# Designing a nanobody against a Strongyloidea galectin

Target, a galectin from Strongyloidea: MKLSRLSLRFNINLLKKNGDIALHLNPRFNEKGKGFICGKGKPGCVIRNSLVNGEWGNEEREGKNPFEKGVGFDLEIKNEEYAFQIFVNGERFASYAHRIDPREVGGLQIQGDIELTGIQLVGN

Starting nanobody, numbered sequentially along the chain: EVKLVESGGGLVQPGGSLRLSCAASGSTLGLYEMGWYRQTPGKQRDLVADISGGSITDYGDSVKGRFTISRDNTKNTVYLQMNSLKPEDTAVYYCYGEDIGFNEYWGQGTQVTVSS

This is the structural model for those sequences.
């Protein structure tokens, strides 16, 4: 079996009109030749951060990475009063406290090595 | 587009120190990872140090404990403090950046020479 030389990299961004990012959700895997690591002894992590007034905040990266290279998944991000609640394949992965008023989110951006087969936006 | 400009290279004696700077300009809002690679003639570029938008760092094994990367996100500038320099640290040092769209940016490089 020959492993891919491309790392699995993708992100989900919830955007404001001004280009700020309420939630940057970025699964990462350690790859040879890349400078970003998820910590010693961990094969991968899921980065959560925000771009607020043009500045990146503190990373949240706790929890086991529920994503697997080449494996499809269902991702749900529930917008609750105090936090985004993130579910992967029906299981809670993380809670992300709001750093930007969630009512100001008006865009969804999906980037990277991923095939989108469905998307649903549910709200009031 | 993003433009990366390095400064701070030069000649130094073994055991000495240098501080490299890399200023990013242009469309820098999505610039998440920044760092330094180095290259000697006939070899591939090697990771020296990397820092994320959230200030998480990674280092090449040969420089851990001697080099420190830092970042000023308000200026989109990354710094490399190089201490206890050795002749094997002699190389061209390239600034590197990656935005959240996975676009890669490279500086022109700055020469660091550690005299034996």
């Amino acid at each position: 079996m020959k492993l891919s030389r491309l790392s699995l990299r993708f992100n989900i961004n919830l955007l404001k009109k001004n280009g700020d990012i309420a939630l940057h959700l970025n699964p990462r895997f350690n790859e040879k030749g890349k400078g970003f690591i998820c910590g010693k002894g961990k094969p991968g992590c899921v980065i959560r951060n925000s771009l607020v007034n043009g500045e990146w905040g503190n990373e949240e990266r706790e929890g086991k990475n529920p994503f697997e290279k080449g494996v499809g998944f269902d991702l749900e991000i529930k917008n609750e009063e105090y936090a985004f609640q993130i579910f992967v394949n029906g299981e809670r992965f993380a809670s992300y406290a709001h750093r930007i008023d969630p009512r100001e989110v008006g865009g969804l951006q999906i980037q990277g090595d991923i095939e989108l087969t469905g998307i649903q936006l549910v709200g009031n | 587009e993003v433009k990366l400009v390095e400064s701070g290279g030069g000649l130094v004696q073994p055991g000495g120190s240098l501080r490299l700077s890399c200023a990013a300009s242009g469309s820098t809002l999505g610039l998440y990872e920044m760092g330094w690679y180095r290259q000697t003639p006939g070899k591939q570029r090697d990771l020296v140090a990397d820092i994320s938008g959230g200030s998480i760092t990674d280092y090449g094994d040969s420089v851990k404990g001697r080099f420190t990367i830092s970042r000023d996100n308000t200026k989109n500038t990354v710094y490399l403090q190089m201490n206890s320099l050795k002749p094997e640290d002699t190389a061209v040092y390239y600034c590197y950046g990656e935005d959240i769209g996975f676009n890669e940016y490279w500086g022109q490089g700055t020469q660091v020479t550690v005299s034996s």

All structures here are computer models, and every binding effect is predicted from them, not measured.

## Mutant 1

How does the starting nanobody respond to asparagine in place of Gly101 and leucine in place of Phe102, both in CDR3?

Prediction: Binding is reduced, so the starting design remains the current lead. Asn101 adds hydrogen bonds to target Gln109 and Gln111. Leu102 still touches target Arg9 and Phe10 but misses Gly112, which the ring reached. Binder Asp58 also loses contact with target Gly35. The new hydrogen bonds apparently do not compensate.

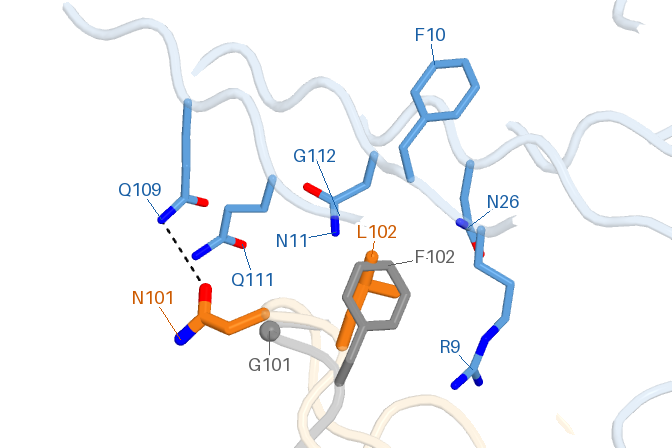
Leu102 and Asn101 near target Arg9, Phe10 and Gln111, with old side chains gray, new ones orange and target residues blue. In every panel, a dashed line is a polar contact in that particular model; the description keeps to bonds found in a majority of the models.

## Mutant 2

What happens in CDR1 with valine in place of Leu29 and aspartate in place of Glu33?

Prediction: Affinity rises, and this mutant becomes the current lead. Leu29 only grazed the target, whereas Val29 rests against target Leu51 and Gly54 and makes a backbone hydrogen bond to Trp56. Asp33 gives up packing on target Phe36 but keeps the salt bridge to Arg28. Shorter side chains may seat the loop better, though their contributions cannot be separated.

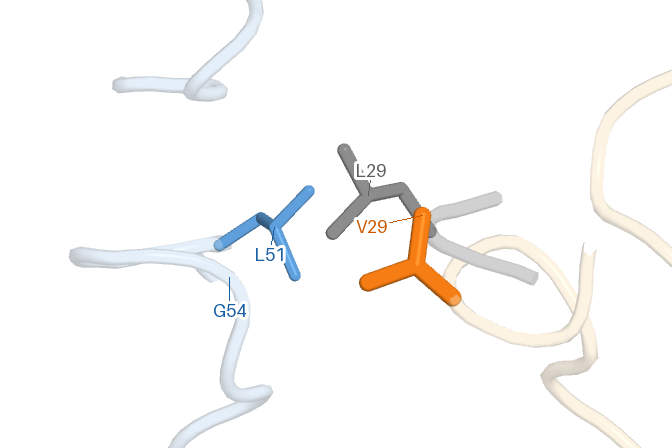
Valine in place of Leu29, beside target Leu51 and Gly54.

## Mutant 3

What follows from serine in place of Gly101 and tyrosine in place of Phe102?

Prediction: Binding is improved, and both replacements carry forward. Ser101 hydrogen-bonds to target Gln111, which glycine hardly reached. Tyr102 keeps a ring against target Arg9, Phe10 and Gly112 while adding hydrogen bonds to Asn11, Asn26 and the Phe10 backbone. A hydroxyl-bearing ring seems well suited to this partly polar site.

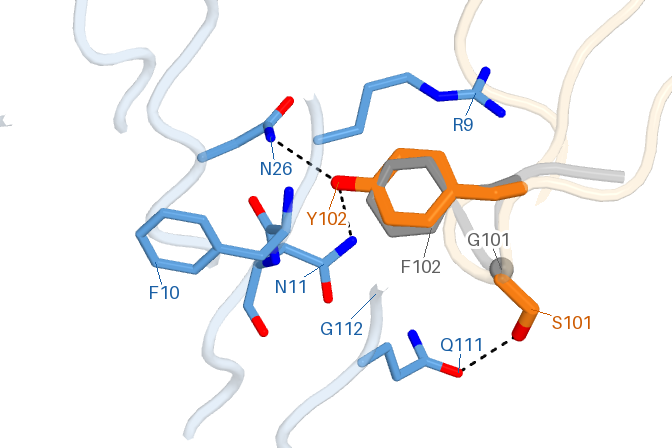
Tyr102 and Ser101 among target Arg9, Phe10, Asn11, Asn26 and Gln111.

## Mutant 4

How does the current lead fare with tyrosine in place of Asp58 in CDR2 and asparagine in place of Ile100 in CDR3?

Prediction: Affinity falls sharply. Tyr58 keeps contact with target Phe36 and adds Gly35. Asn100 preserves the backbone hydrogen bonds to target Asn11 and Gln111 but loses isoleucine's packing against His24 and Trp56. Taking a hydrophobic group away from these rings is a plausible cost.

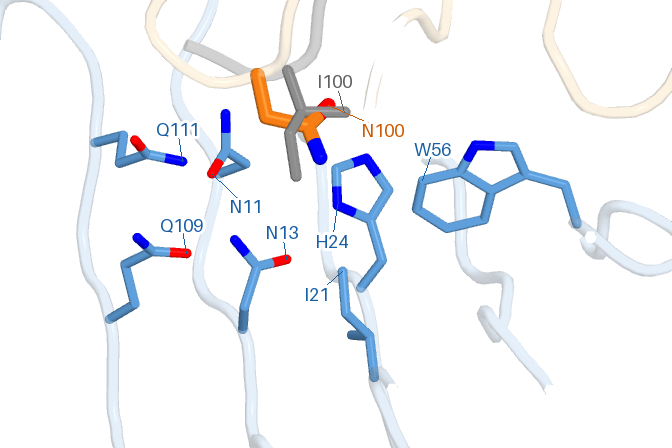
Asparagine in place of Ile100, near target Asn11, His24 and Trp56.

## Mutant 5

What is the effect of arginine in place of Ser52, leucine in place of Ile56 and histidine in place of Ser101?

Prediction: The result is a large loss. In CDR2, Arg52 turns serine's hydrogen bond with target Glu59 into a salt bridge, but brings positive charge close to target Arg28 and Arg61. Repulsion may outweigh the attraction. Leu56 and His101 keep their predecessors' partners, target Arg61 and Gln111 respectively.

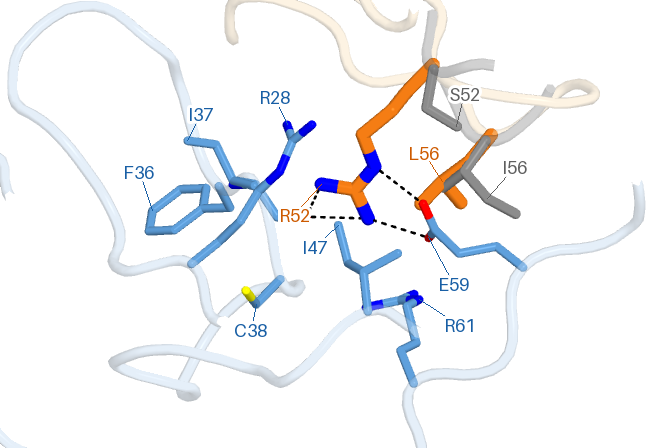
Arg52 and Leu56 near target Arg28, Glu59 and Arg61.

## Mutant 6

What comes of asparagine in place of Gly54, threonine in place of Ile56 and arginine in place of Tyr102?

Prediction: Binding is greatly reduced. In CDR2, Asn54 gains contact with target Trp56, and Thr56 hydrogen-bonds to target Glu59. Arg102, however, loses tyrosine's hydrogen bonds and its packing on target Phe10 and Gly112. It also sets a like charge beside target Arg9, making it the likeliest source of the damage.

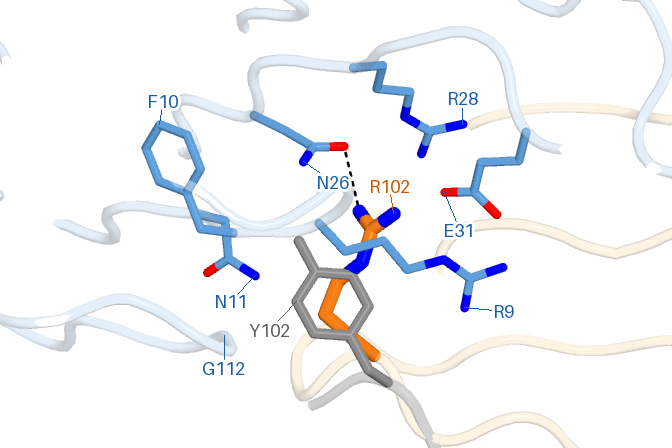
Arginine in place of Tyr102, near target Arg9, Phe10 and Asn11.

## Mutant 7

How does binding respond to isoleucine in place of Thr28, valine in place of Ile56 and phenylalanine in place of Tyr96?

Prediction: The combination is advantageous and becomes the current lead. Binder positions 28 and 96 make no lasting target contact before or after. Val56 keeps its packing on target Arg61 and adds Glu59. At target Trp56, binder Val29 picks up a backbone hydrogen bond while Ile100 loses contact. A closer CDR2 fit may help, but no replacement is tested alone.

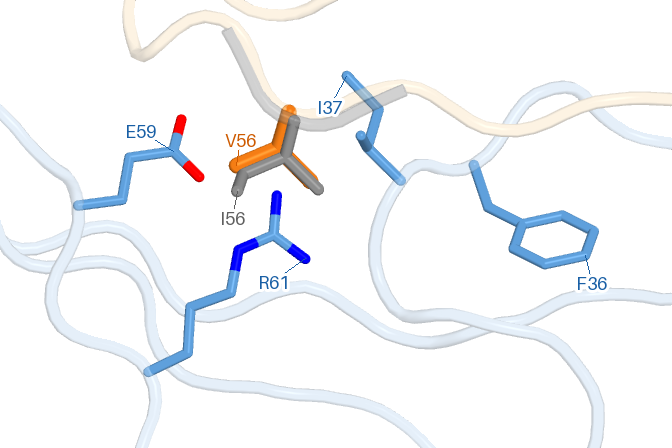
Valine in place of Ile56, beside target Glu59 and Arg61.

## Mutant 8

What happens with valine in place of Ser52, arginine in place of Tyr59 and isoleucine in place of Ser101?

Prediction: The trio is severely damaging, and the model cannot place the nanobody reliably. In the current lead, Ser52 and Ser101 hydrogen-bond to target Glu59 and Gln111 respectively, while Tyr59 has no stable contact. Valine and isoleucine lack the hydroxyl for such bonds, which may explain the loss.

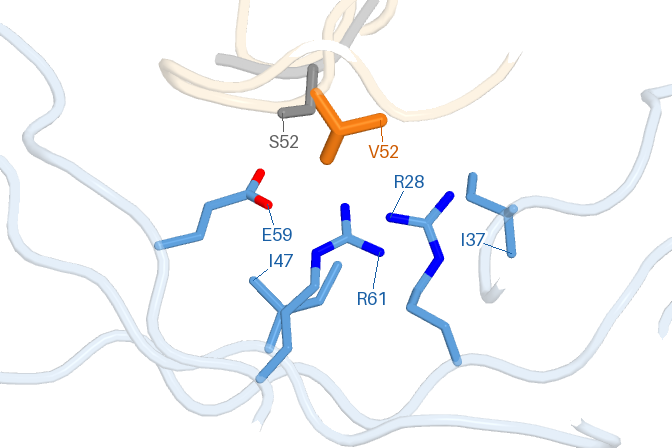
Valine in place of Ser52, near target Arg28, Glu59 and Arg61.

## Mutant 9

How does CDR3 respond to proline in place of Ile100 and leucine in place of Tyr102?

Prediction: Affinity falls. Pro100 trades packing on target His24 for Ile21 and Trp56, and its backbone bonds to Asn11 and Asn13 instead of Asn11 and Gln111. Leu102 finds some new packing but forms none of tyrosine's hydrogen bonds, and binder Ser101 loses its bond to target Gln111. The thinner polar network probably matters.

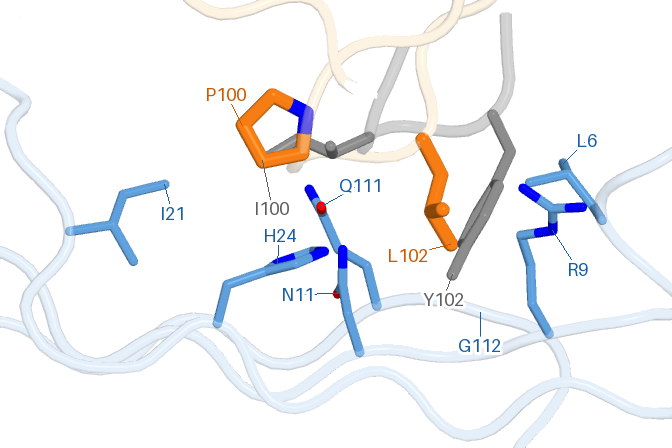
Leu102 and Pro100 near target Arg9, Asn11, Ile21 and His24.

## Mutant 10

What results from serine in place of Asp33 in CDR1 and threonine in place of Ile51 in CDR2?

Prediction: Binding is much reduced. Short, neutral Ser33 cannot keep the salt bridge to target Arg28, and the nanobody shifts. Losing that charge pair is the simplest explanation. Binder position 51 stays clear of the target, although a polar residue there could unsettle the nanobody's own packing.

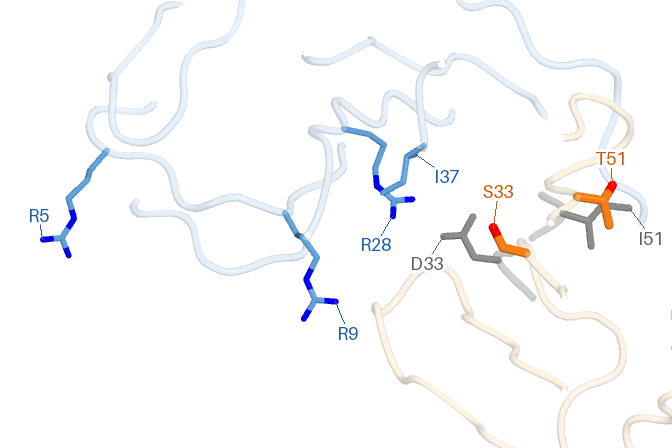
Ser33 and Thr51, shown with target Arg9, Arg28 and Ile37.

## Mutant 11

What is expected from threonine in place of Tyr32, tyrosine in place of Asp50 and leucine in place of Ile51?

Prediction: A large loss results. In CDR1, Thr32 still touches target Trp56 but lacks tyrosine's hydrogen bonds to Asn49 and Glu59, probably because it is too short. Tyr50 packs against target Lys34 and Ile37, where aspartate made little contact, and Leu51 stays off the interface. The nanobody moves, pulling its Val56 away from target Glu59 and Arg61.

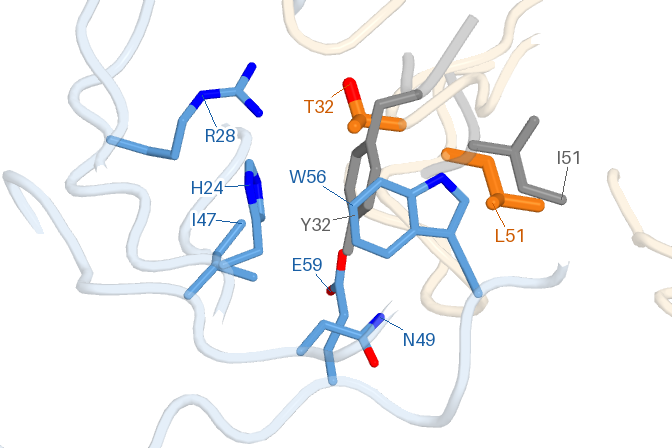
Thr32 and Leu51, shown with target Asn49, Trp56 and Glu59.

## Mutant 12

How does the current lead respond to leucine in place of Ile51, threonine in place of Ile100 and histidine in place of Tyr102?

Prediction: Affinity drops steeply. Leu51 again has no target partner, and Thr100 keeps contact with target Asn11, His24 and Gln111. His102 packs against target Arg9 and Phe10 but loses Gly112 and tyrosine's hydrogen bonds, suggesting that a smaller polar ring cannot span the site. The pose also shifts, costing binder Val56 its contacts.

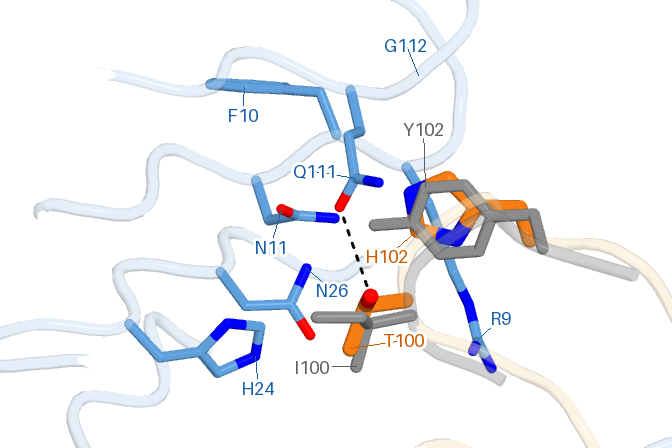
His102 and Thr100 near target Arg9, Phe10, Asn11 and His24.

## Mutant 13

What follows from histidine in place of Val29, glutamine in place of Gly54 and phenylalanine in place of Tyr102?

Prediction: These replacements are highly damaging. His29 adds packing along target Gly54 to Trp56, and binder Gln54 also reaches target Trp56. Phe102 retains the ring contacts but loses the hydrogen bonds to target Phe10, Asn11 and Asn26. This suggests that the hydroxyl matters, though the other replacements may share the cost.

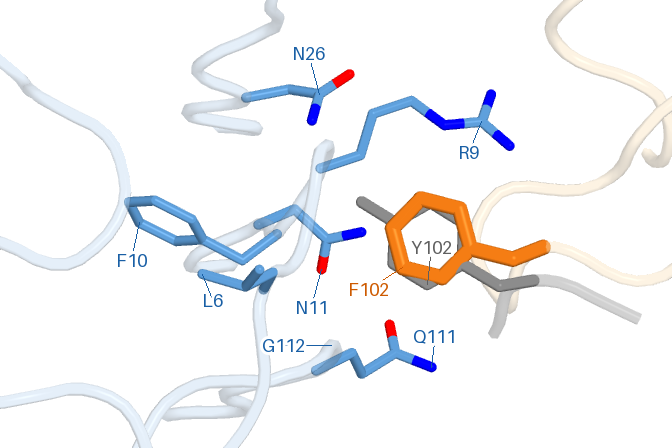
Phenylalanine in place of Tyr102, near target Phe10, Asn11 and Asn26.

## Mutant 14

What happens with histidine in place of Tyr32, aspartate in place of Gly54 and glutamate in place of Ser101?

Prediction: Binding is strongly reduced, and no dependable pose emerges. Judging from the current lead, His32 may fall short of tyrosine's partners, target Asn49 and Glu59, while Asp54 would put negative charge near Glu59. Glu101 replaces the small side chain that bonded to target Gln111. Any of these could contribute.

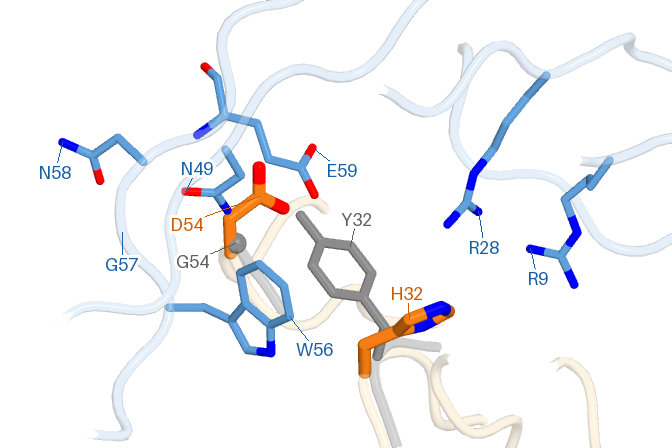
His32 and Asp54 overlaid on the current lead's pose, near target Asn49, Trp56 and Glu59.

## Mutant 15

What is the effect of glutamate in place of Asp33, glycine in place of Val56 and methionine in place of Tyr102?

Prediction: The loss is large. Glu33 keeps the salt bridge to target Arg28 and adds one to Arg9. Gly56, with no side chain, scarcely meets target Glu59 and Arg61. Met102 reproduces tyrosine's packing without its hydrogen bonds. These deficits seem to outweigh the added charge pair.

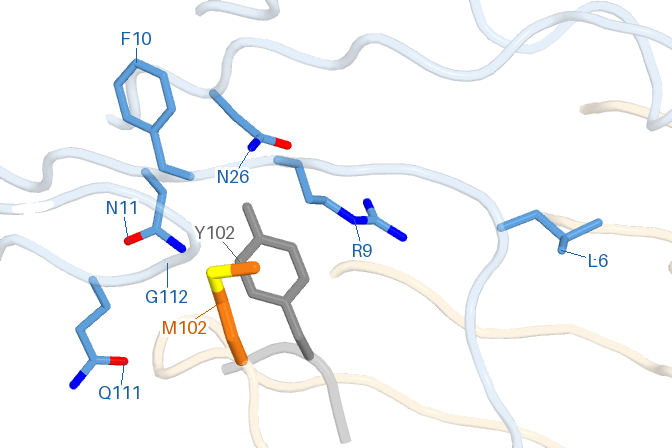
Methionine in place of Tyr102, near target Arg9, Phe10, Asn11 and Asn26.

## Mutant 16

How does CDR2 respond to proline in place of Ile51 and phenylalanine in place of Gly54?

Prediction: Affinity declines. Pro51, like isoleucine, stays off the interface. Phe54 packs against target Trp56 and Glu59 and bonds to Glu59 through its backbone. However, binder Ser52 and Val56 lose contact with Glu59, and Tyr102 loses its bond to target Asn26. The new contacts may simply displace better ones.

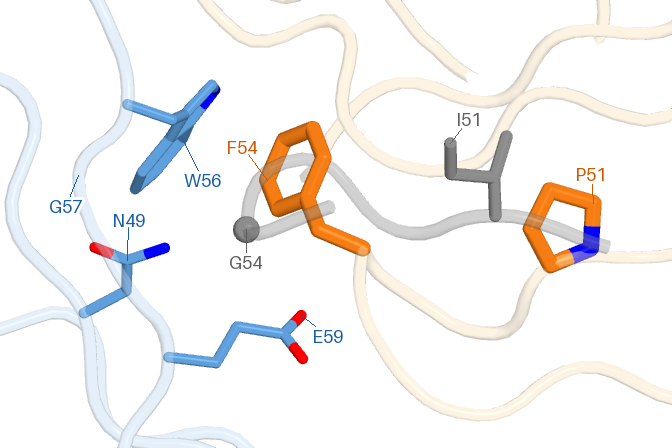
Phe54 and Pro51, shown with target Asn49, Trp56 and Glu59.

## Mutant 17

What comes of serine in place of Val29, lysine in place of Tyr32 and asparagine in place of Ile100?

Prediction: Binding is greatly reduced, and the nanobody's position becomes uncertain. The replacements remove the ring that lay against target Trp56 and Glu59 and the hydrophobic group against target His24. They also make position 29, whose backbone bonded to Trp56, more polar. Lost packing is a reasonable but unconfirmed explanation.

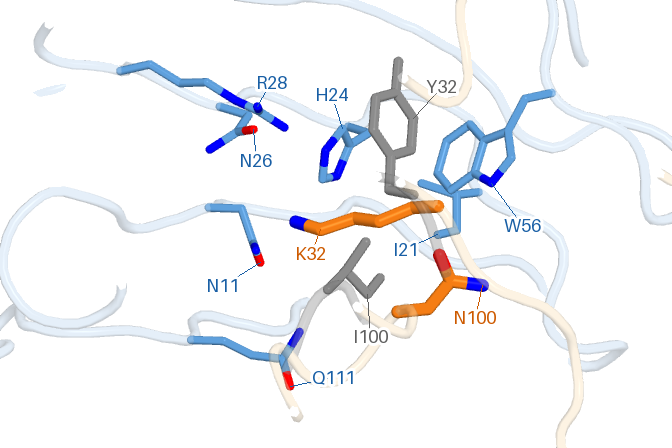
Lys32 and Asn100 overlaid on the current lead's pose, near target His24, Arg28 and Trp56.

## The final design

Mutant 7 is the best overall, with a confidently modelled interface and a large predicted gain over the start. It carries the new residues Ile28, Val29, Asp33, Val56, Phe96, Ser101 and Tyr102.

Final nanobody: EVKLVESGGGLVQPGGSLRLSCAASGSIVGLYDMGWYRQTPGKQRDLVADISGGSVTDYGDSVKGRFTISRDNTKNTVYLQMNSLKPEDTAVYYCFGEDISYNEYWGQGTQVTVSS

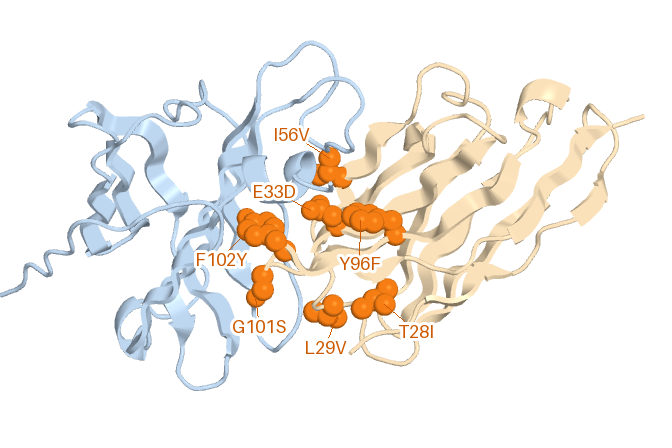
The final complex, with the target pale blue, the nanobody pale orange and side chains that differ from the start as orange spheres.

## What this galectin wants from a binder

Every mutant combines replacements, so preferences at single positions are inferences.

In CDR3, the predictions favor tyrosine at 102, packing on target Arg9, Phe10 and Gly112 while hydrogen-bonding to Asn11 and Asn26. Beside it, they favor a small polar Ser101 for target Gln111 and a hydrophobic Ile100 against His24, with its backbone bonded to Asn11 and Gln111.

In CDR1, they favor a compact Val29 near target Trp56, and Tyr32 to pack on Trp56 and bond to Asn49 and Glu59. In CDR2, they favor a small hydrogen-bonding Ser52 for target Glu59, valine at 56 against Glu59 and Arg61, and glycine at 54. Acidic binder residues complete the modelled interface: Asp33 pairs with target Arg28, Glu98 with Arg9 and framework Asp61 with Lys40.

The predictions argue against placing positive charge near the target's arginines, removing the acid at binder position 33, replacing Tyr32 or Tyr102, and making position 100 polar. Mutants that add contacts while giving up these features consistently lose predicted affinity.